Engineer: The target is an autolysin from Carnobacteriaceae, possibly a single domain: MKIDKQLLGIKQLPLASKRYIIAHESGNPNNVGPNSLNNELQYMKSNWQNAYVSHWVGGGGRIVQIAQTGLVQWGAGPRANPYAYAQVELARTNDKATFKKDYAAYVWLLRFLADQAGLPKTLNTSGDGIKTHHWVSQQLGGTDHTDPDDYLKSWGISMVQFKKDIQAVLPYQHQVVKGDTLWGLSRTYHTTVSELKRLNHLKTDLIIIGQKLTIK

The starting minibinder is: DDDFDDDDDYRRSRRSSPRTRRRRYLRRAIEYAKFYSEEMKNNPKYTKDQIKKILEFMAEMLAEAL

Co-folded model of the target and the binder:
Amino acid sequence: MKIDKQLLGIKQLPLASKRYIIAHESGNPNNVGPNSLNNELQYMKSNWQNAYVSHWVGGGGRIVQIAQTGLVQWGAGPRANPYAYAQVELARTNDKATFKKDYAAYVWLLRFLADQAGLPKTLNTSGDGIKTHHWVSQQLGGTDHTDPDDYLKSWGISMVQFKKDIQAVLPYQHQVVKGDTLWGLSRTYHTTVSELKRLNHLKTDLIIIGQKLTIK
Amino acid sequence: DDDFDDDDDYRRSRRSSPRTRRRRYLRRAIEYAKFYSEEMKNNPKYTKDQIKKILEFMAEMLAEAL
């Protein structure tokens, strides 16, 4: 995933500590067209004194960074902002193919930022990690927003599913059995022979019974 | 209703007047000044240079809000 840096150059306060990555959604039902991300970016850049986050996701899997991570942003109220390493906004779309790319990028970015911050890739647990704005409203107060819940649900993504996607346990390992080939395994696990060879540092297509292969 | 609500301000700012936005920014500046005053008092992690930079930022933020 590529992060397009368009930093505002805003002076940002130091964090009190690194505890959270905050997951937001734009909440704008009227901005769902092909320019929705560009529209949200233009607006927030021009109005950052009211609110801003570090990252936006949208426009078919695009990621744009407008503020520094590891410094305070103004996205989730005074009880969360001093502890948020990064905050991520999801722009809306009315296009299913666009949403699939946007959701994949959103999950990827939240997990990437958690790793970068040394935080667990968990969603809405009692400890540190990735938190929705809704969790902040419920658990910390100082804000009353419920994003990203309803927007994700409108695309068939429950909070149970979102938590599962954030907390995905990787890598899976397959133990080679009689009859396995890299081609057969690539079809079984919806990957490629080239990717299996890359993950396992294989120079040839040869695999041996009992060998453990990392699967993505 | 004295909550400092950055995301609520974002959703409303498309309809907010410049005066309303400045008032919210001023309130935010005051809240962060209070927070960092207590944080600096109770948390020895901040160097003197970091404390100076925080205080300068607070002064600039309050001046900009006016």

Analyst: Every structure and binding outcome here is predicted, and none is measured.

Engineer: The first trial makes two binder swaps, R21Y and Y32H. R21 touches target N50, while Y32 contacts target L13, V72, W74 and P82 and hydrogen-bonds to N81. Gain or loss?

Analyst: A predicted loss, with no reliable pose. Histidine may fill that largely nonpolar patch poorly, though either swap could be responsible.

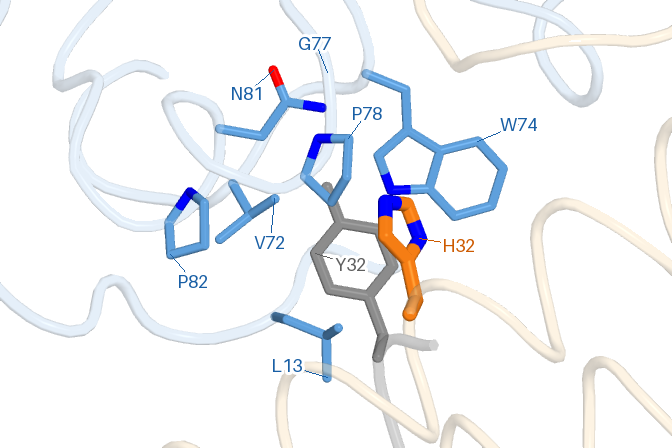
Y32H near target L13, W74 and N81, with the old side chain gray, the new orange and target residues blue. Throughout, dashed lines are the polar contacts of just the one model drawn; the description keeps to bonds found in a majority of the models.

Engineer: Do D6V and K53R damage binding? D6 touches target W74 and hydrogen-bonds to N81; K53 has no steady partner.

Analyst: No, predicted binding improves, making this the parent, our running best. V6 only grazes target N50 and R53 stays unengaged, but binder I54 gains target L13, and binder F57 trades Q12 for W74. Better nonpolar packing may explain it.

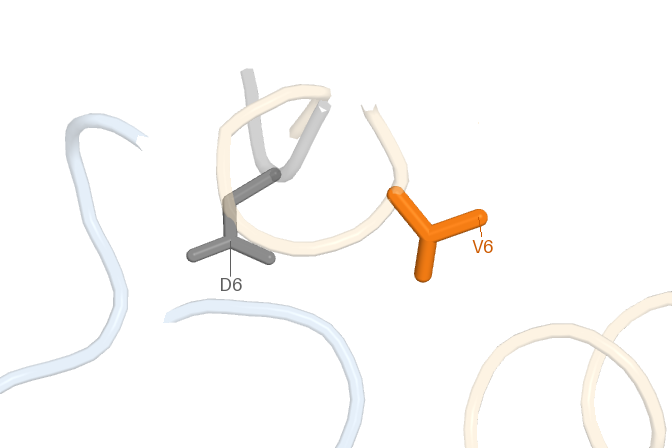
D6V, with the old binder overlaid on the new pose and no target residue close enough to draw.

Engineer: Does R14K with R28H bind more tightly? R14 salt-bridges target E40 and contacts Y43. R28 hydrogen-bonds to the backbone of target Q49 and N50 and lies against W74.

Analyst: No, modelled binding is weaker and the pose uncertain. Histidine probably cannot match arginine's reach to those backbone groups, but it isn't tested alone.

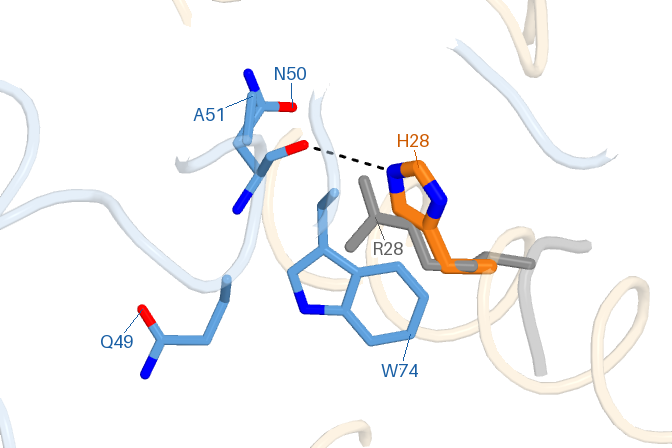
R28H beside target Q49, N50 and W74.

Engineer: Is binding gained or reduced with D7H, Y10R, R14Y and K45Q? D7 touches target G77, and K45 bonds to A16's backbone. Y10 hydrogen-bonds to target E40 amid Y43, M44, A51 and W56, while R14 bridges to E40.

Analyst: Reduced, by prediction, with no dependable placement. Putting a charge in binder Y10's largely hydrophobic pocket is one plausible cause.

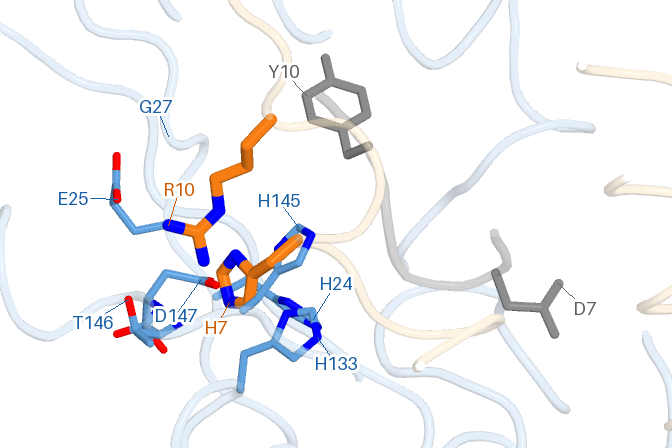
D7H and Y10R overlaid on the earlier pose, near target E25, H133 and H145.

Engineer: Is D8T with R28H likely to gain or lose affinity? D8 hydrogen-bonds to target H133, T143 and H145; R28 holds the Q49 and N50 backbone.

Analyst: Likely to lose it, and the pose is unresolved. R28H recurs in a loss, though threonine also removes a carboxylate suited to those polar partners.

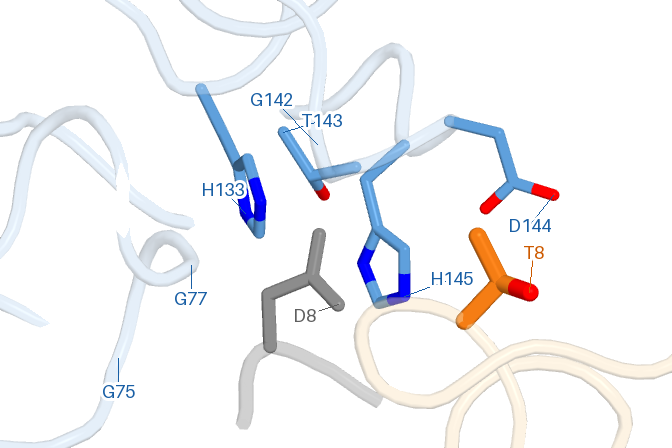
D8T overlaid on the earlier pose, near target H133, T143 and H145.

Engineer: How does R21H with E64H compare with the parent? R21 only brushes target N50, and E64 brushes Q49.

Analyst: It is predicted to fall short, without a settled pose. Such light contacts don't explain why.

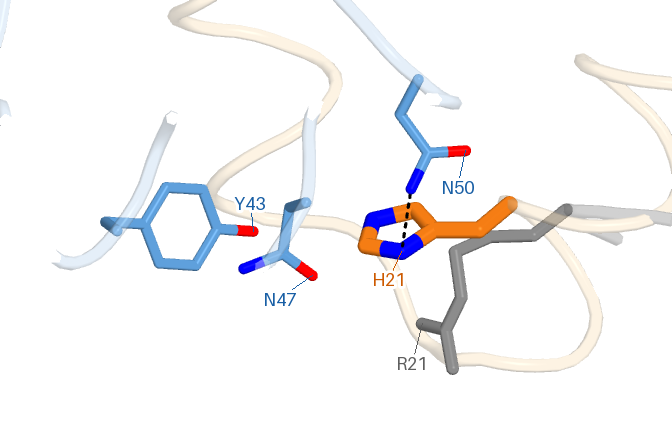
R21H near target Y43, N47 and N50.

Engineer: Is R14K with Y46E a gain or a loss? R14 pairs with target E40, and Y46 skims target L15 and A16.

Analyst: Seemingly a loss, as the model finds no convincing pose. Lysine keeps the charge, but glutamate may be unwelcome beside nonpolar residues.

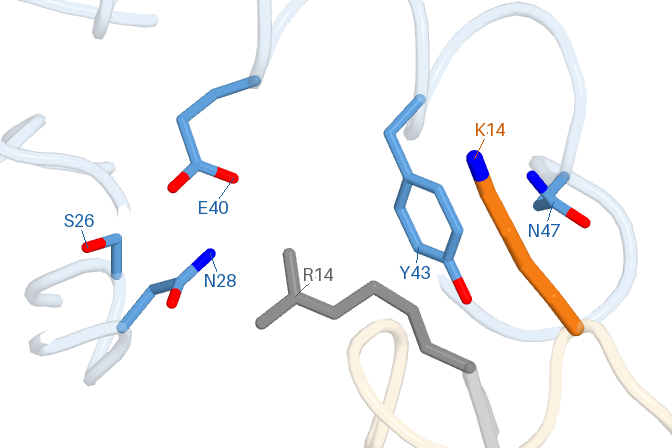
R14K near target E40 and Y43.

Engineer: Do D5G, R11Y and Y32F damage binding? D5 touches target T143 and R11 touches G27. Y32 rests against target L13 and W74, bonding to N81.

Analyst: They do; predicted binding suffers greatly, and the placement is unreliable. Phenylalanine lacks the hydroxyl for target N81, and glycine may loosen the binder's first helix.

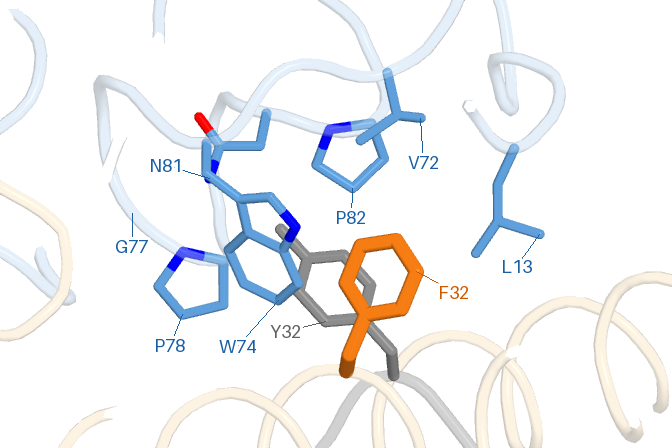
Y32F near target L13, W74 and N81.

Engineer: Does R14Y with E64R bind more tightly? R14 has its bridge to target E40 and contact with Y43; E64 grazes target Q49.

Analyst: No, computed binding is essentially unchanged, so the parent stays. Y14 keeps target Y43, and R64 settles against Q49. The lost salt bridge seems dispensable, unless gains such as binder R53 reaching target K11 compensate.

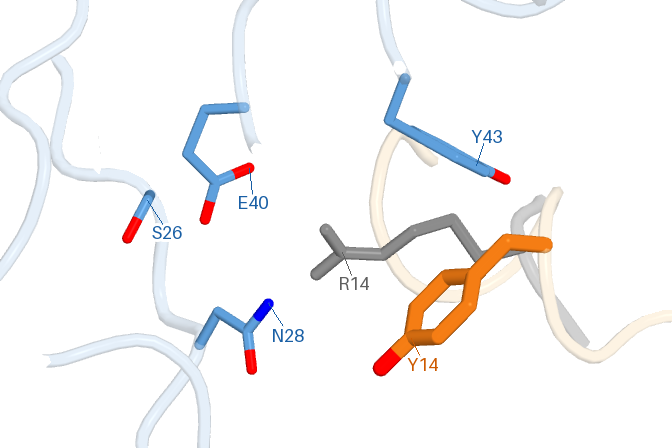
R14Y near target E40 and Y43.

Engineer: Is binding gained or reduced with Y46F, F57V and A63K? Y46 skims target L15 and A16, F57 touches K11, L13 and W74, and A63 has no steady partner.

Analyst: Gained, by a large predicted margin, and this becomes the parent. F46 meets target P14, V57 keeps K11 and L13, and K63 stays free. Binder R53 now reaches target P14 and Q12's backbone. The smaller valine may let its helix sit closer, although no swap is isolated.

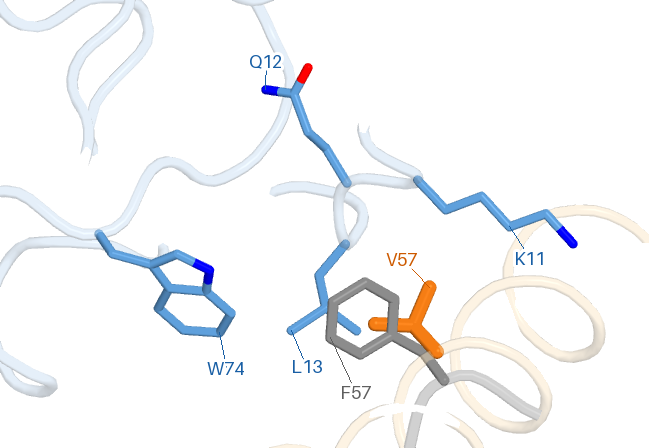
F57V near target K11, L13 and W74.

Engineer: Should Y32K with E60R gain or lose affinity? Y32 contacts target L13, P78, P82 and N81; E60 salt-bridges target K11.

Analyst: It is expected to lose a great deal. K32 touches target L13 and W74 but misses the prolines and the N81 bond. R60 faces target K11, probably turning attraction into repulsion.

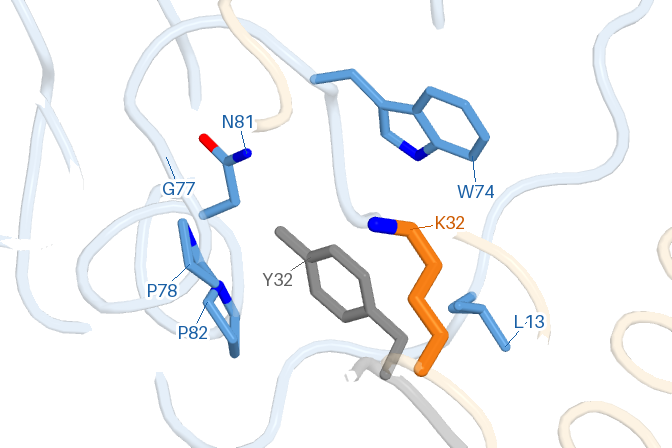
Y32K near target L13, W74 and N81.

Engineer: How does R21Y with I54R compare? R21 touches target N50, and I54 nestles against target L13 and P14.

Analyst: It falls far short in the prediction, with no trustworthy pose. Arginine likely suits that hydrophobic stretch badly, though R21Y also appeared in an earlier loss.

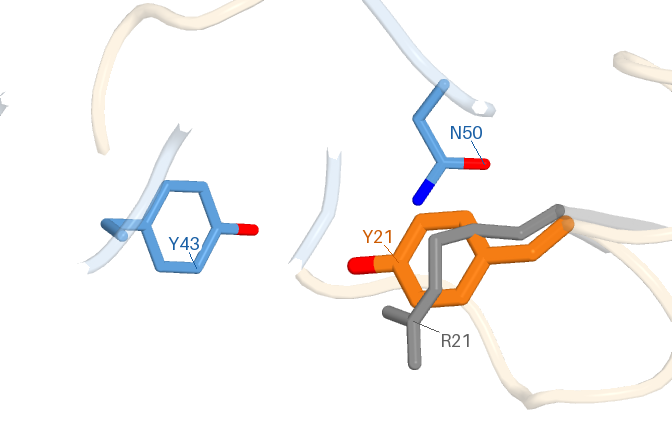
R21Y overlaid on the earlier pose, near target Y43 and N50.

Engineer: Is R21S with Q50Y a gain or a loss? R21 contacts target N50, while the binder's Q50 lies against target P14.

Analyst: A large predicted loss, leaving the pose in doubt. Tyrosine might crowd the proline, or serine might weaken the binder's helix.

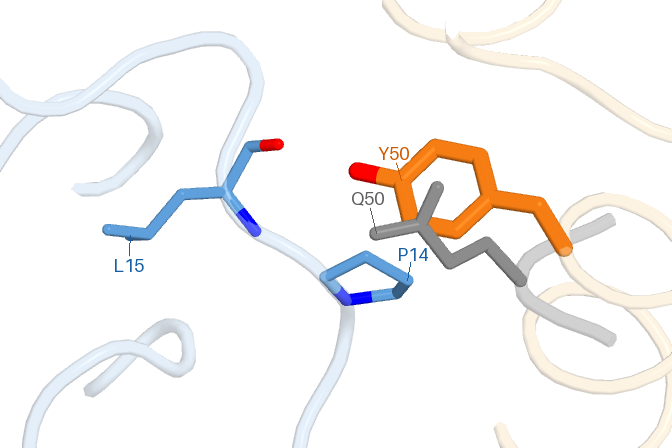
Q50Y beside target P14 and L15.

Engineer: Do Y10Q, Y25F, R28E and Y36K damage binding? Y10 fills the pocket at target M44 and W56, and Y25 touches Q49. R28 bonds to the target backbone at Q49 and N50, and Y36 bonds to it at P14 while touching L13.

Analyst: Yes, modelled binding suffers severely and no clear pose emerges. Losing rings at binder positions 10 and 36 probably costs packing, and glutamate cannot donate arginine's hydrogen bonds.

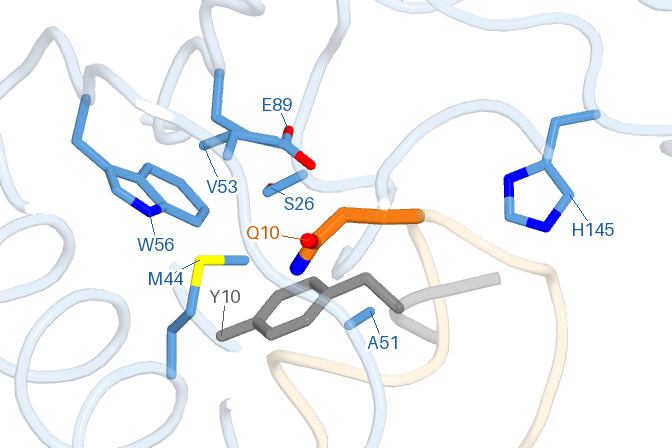
Y10Q near target M44, W56 and E89.

Engineer: Does the variant with Y10W, R14F and Y32M bind more tightly? Y10 and R14 both engage target E40 and Y43, while Y32 spans target L13, P78, N81 and P82.

Analyst: No, predicted binding is weaker. W10 keeps target Y43 and M44 but loses E40 and W56, F14 only grazes Y43, and M32 touches just W74. Hydrophobic bulk apparently cannot replace the polar bonds.

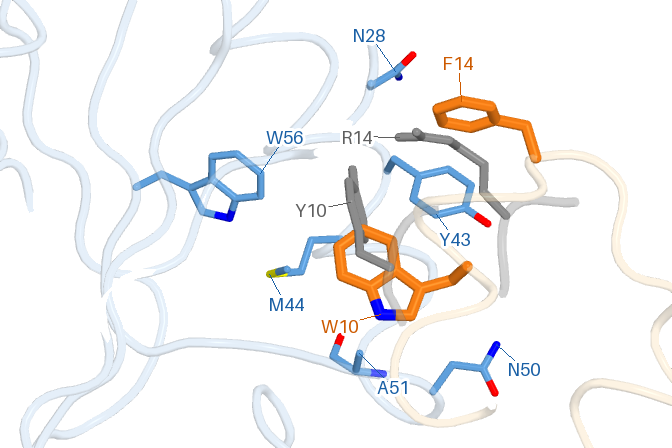
Y10W and R14F near target Y43, M44 and W56, with the old binder overlaid on the new pose.

Engineer: Is binding gained or reduced with R11E and R21L? R11 touches target S26 and G27 and bonds to H145; R21 touches N50.

Analyst: Gained, in the prediction, so both carry forward. E11 retains only target G27, and L21 keeps N50, while binder Y10 regains target A51. Leucine may steady the helix better than the earlier replacements, and both swaps thin out an arginine-rich stretch, but the contacts alone don't explain the gain.

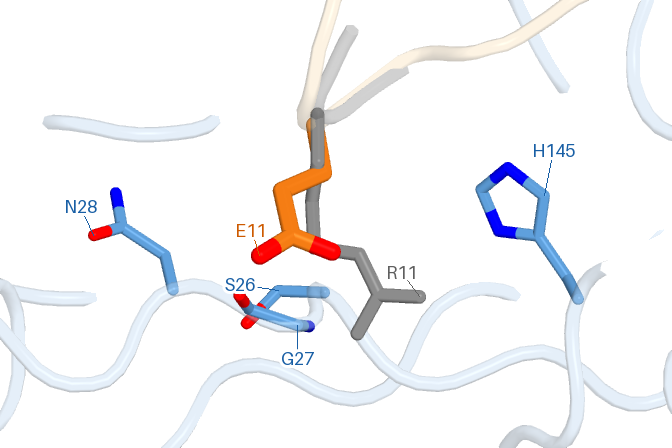
R11E near target S26, G27 and H145.

Engineer: Should F35V with Y36F gain or lose affinity? F35 covers target A16, P82 and Y83. Y36 touches target L13 and bonds to P14's backbone.

Analyst: A large loss is expected. V35 no longer reaches target A16, and F36 has no steady contact. Ring size at 35 and the hydroxyl at 36 may both matter.

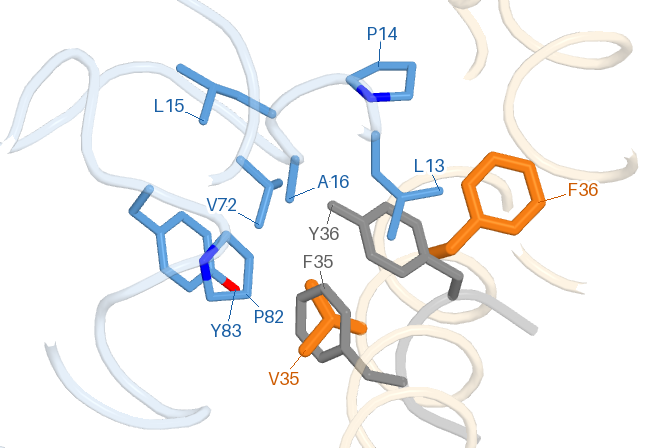
F35V and Y36F near target P14, A16 and P82.

Engineer: How does the variant with F4D, D9G, Y25R and M58I compare? F4 has no steady partner, and D9 bonds to target H145 but sits near the like-charged D144. Y25 touches target Q49 and W74, and M58 touches L13.

Analyst: It is predicted to outperform the parent and replaces it. D4 stays free, G9 skims the target, and I58 keeps L13. R25 keeps target Q49 and adds a hydrogen bond to N50. That bond and relief of charge repulsion could both contribute.

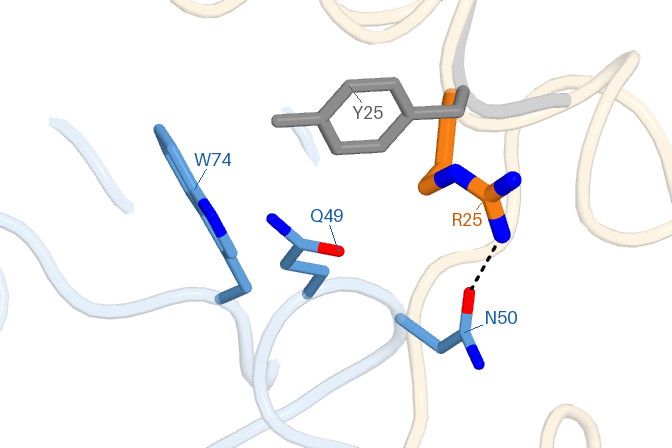
Y25R beside target Q49, N50 and W74.

Engineer: Which design is best overall?

Analyst: That last one, predicted to bind far better than the start, with a confidently modelled interface: DDDDDVDDGYERSRRSSPRTLRRRRLRRAIEYAKFYSEEMKNNPKFTKDQIKRILEVIAEMLKEAL

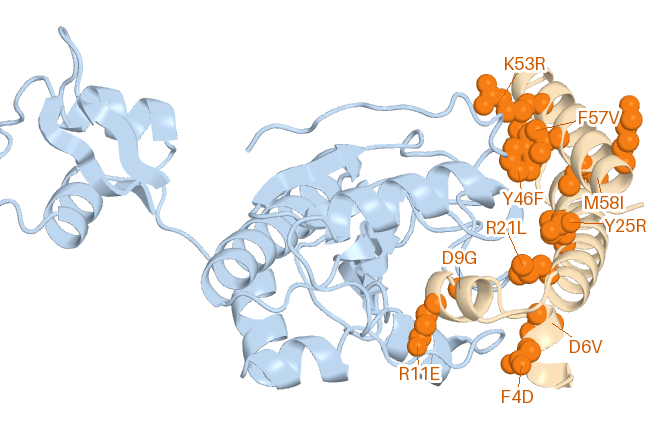
The final complex, target pale blue and binder pale orange, with changed side chains as orange spheres.

Engineer: What does this target want from a binder?

Analyst: The predictions favor tyrosines that both pack and hydrogen-bond: binder Y10 at target E40, M44 and W56, Y32 at L13, W74 and N81, and Y36 at L13 and P14. Binder F35 supplies a ring against target A16 and P82, while F46, I54, V57 and I58 give nonpolar cover to target L13 and P14.

They also favor binder R25 and R28 as hydrogen-bond donors around target Q49 and N50, L21 nearby, and acidic E60 facing target K11. Binder position 14 appears to tolerate tyrosine as well as arginine.

They discourage replacing the tyrosines at 10, 32 and 36, shortening R28, putting charges on the nonpolar face, or placing like charges opposite target K11 and D144. Since every trial combines swaps, each single-position preference remains an inference.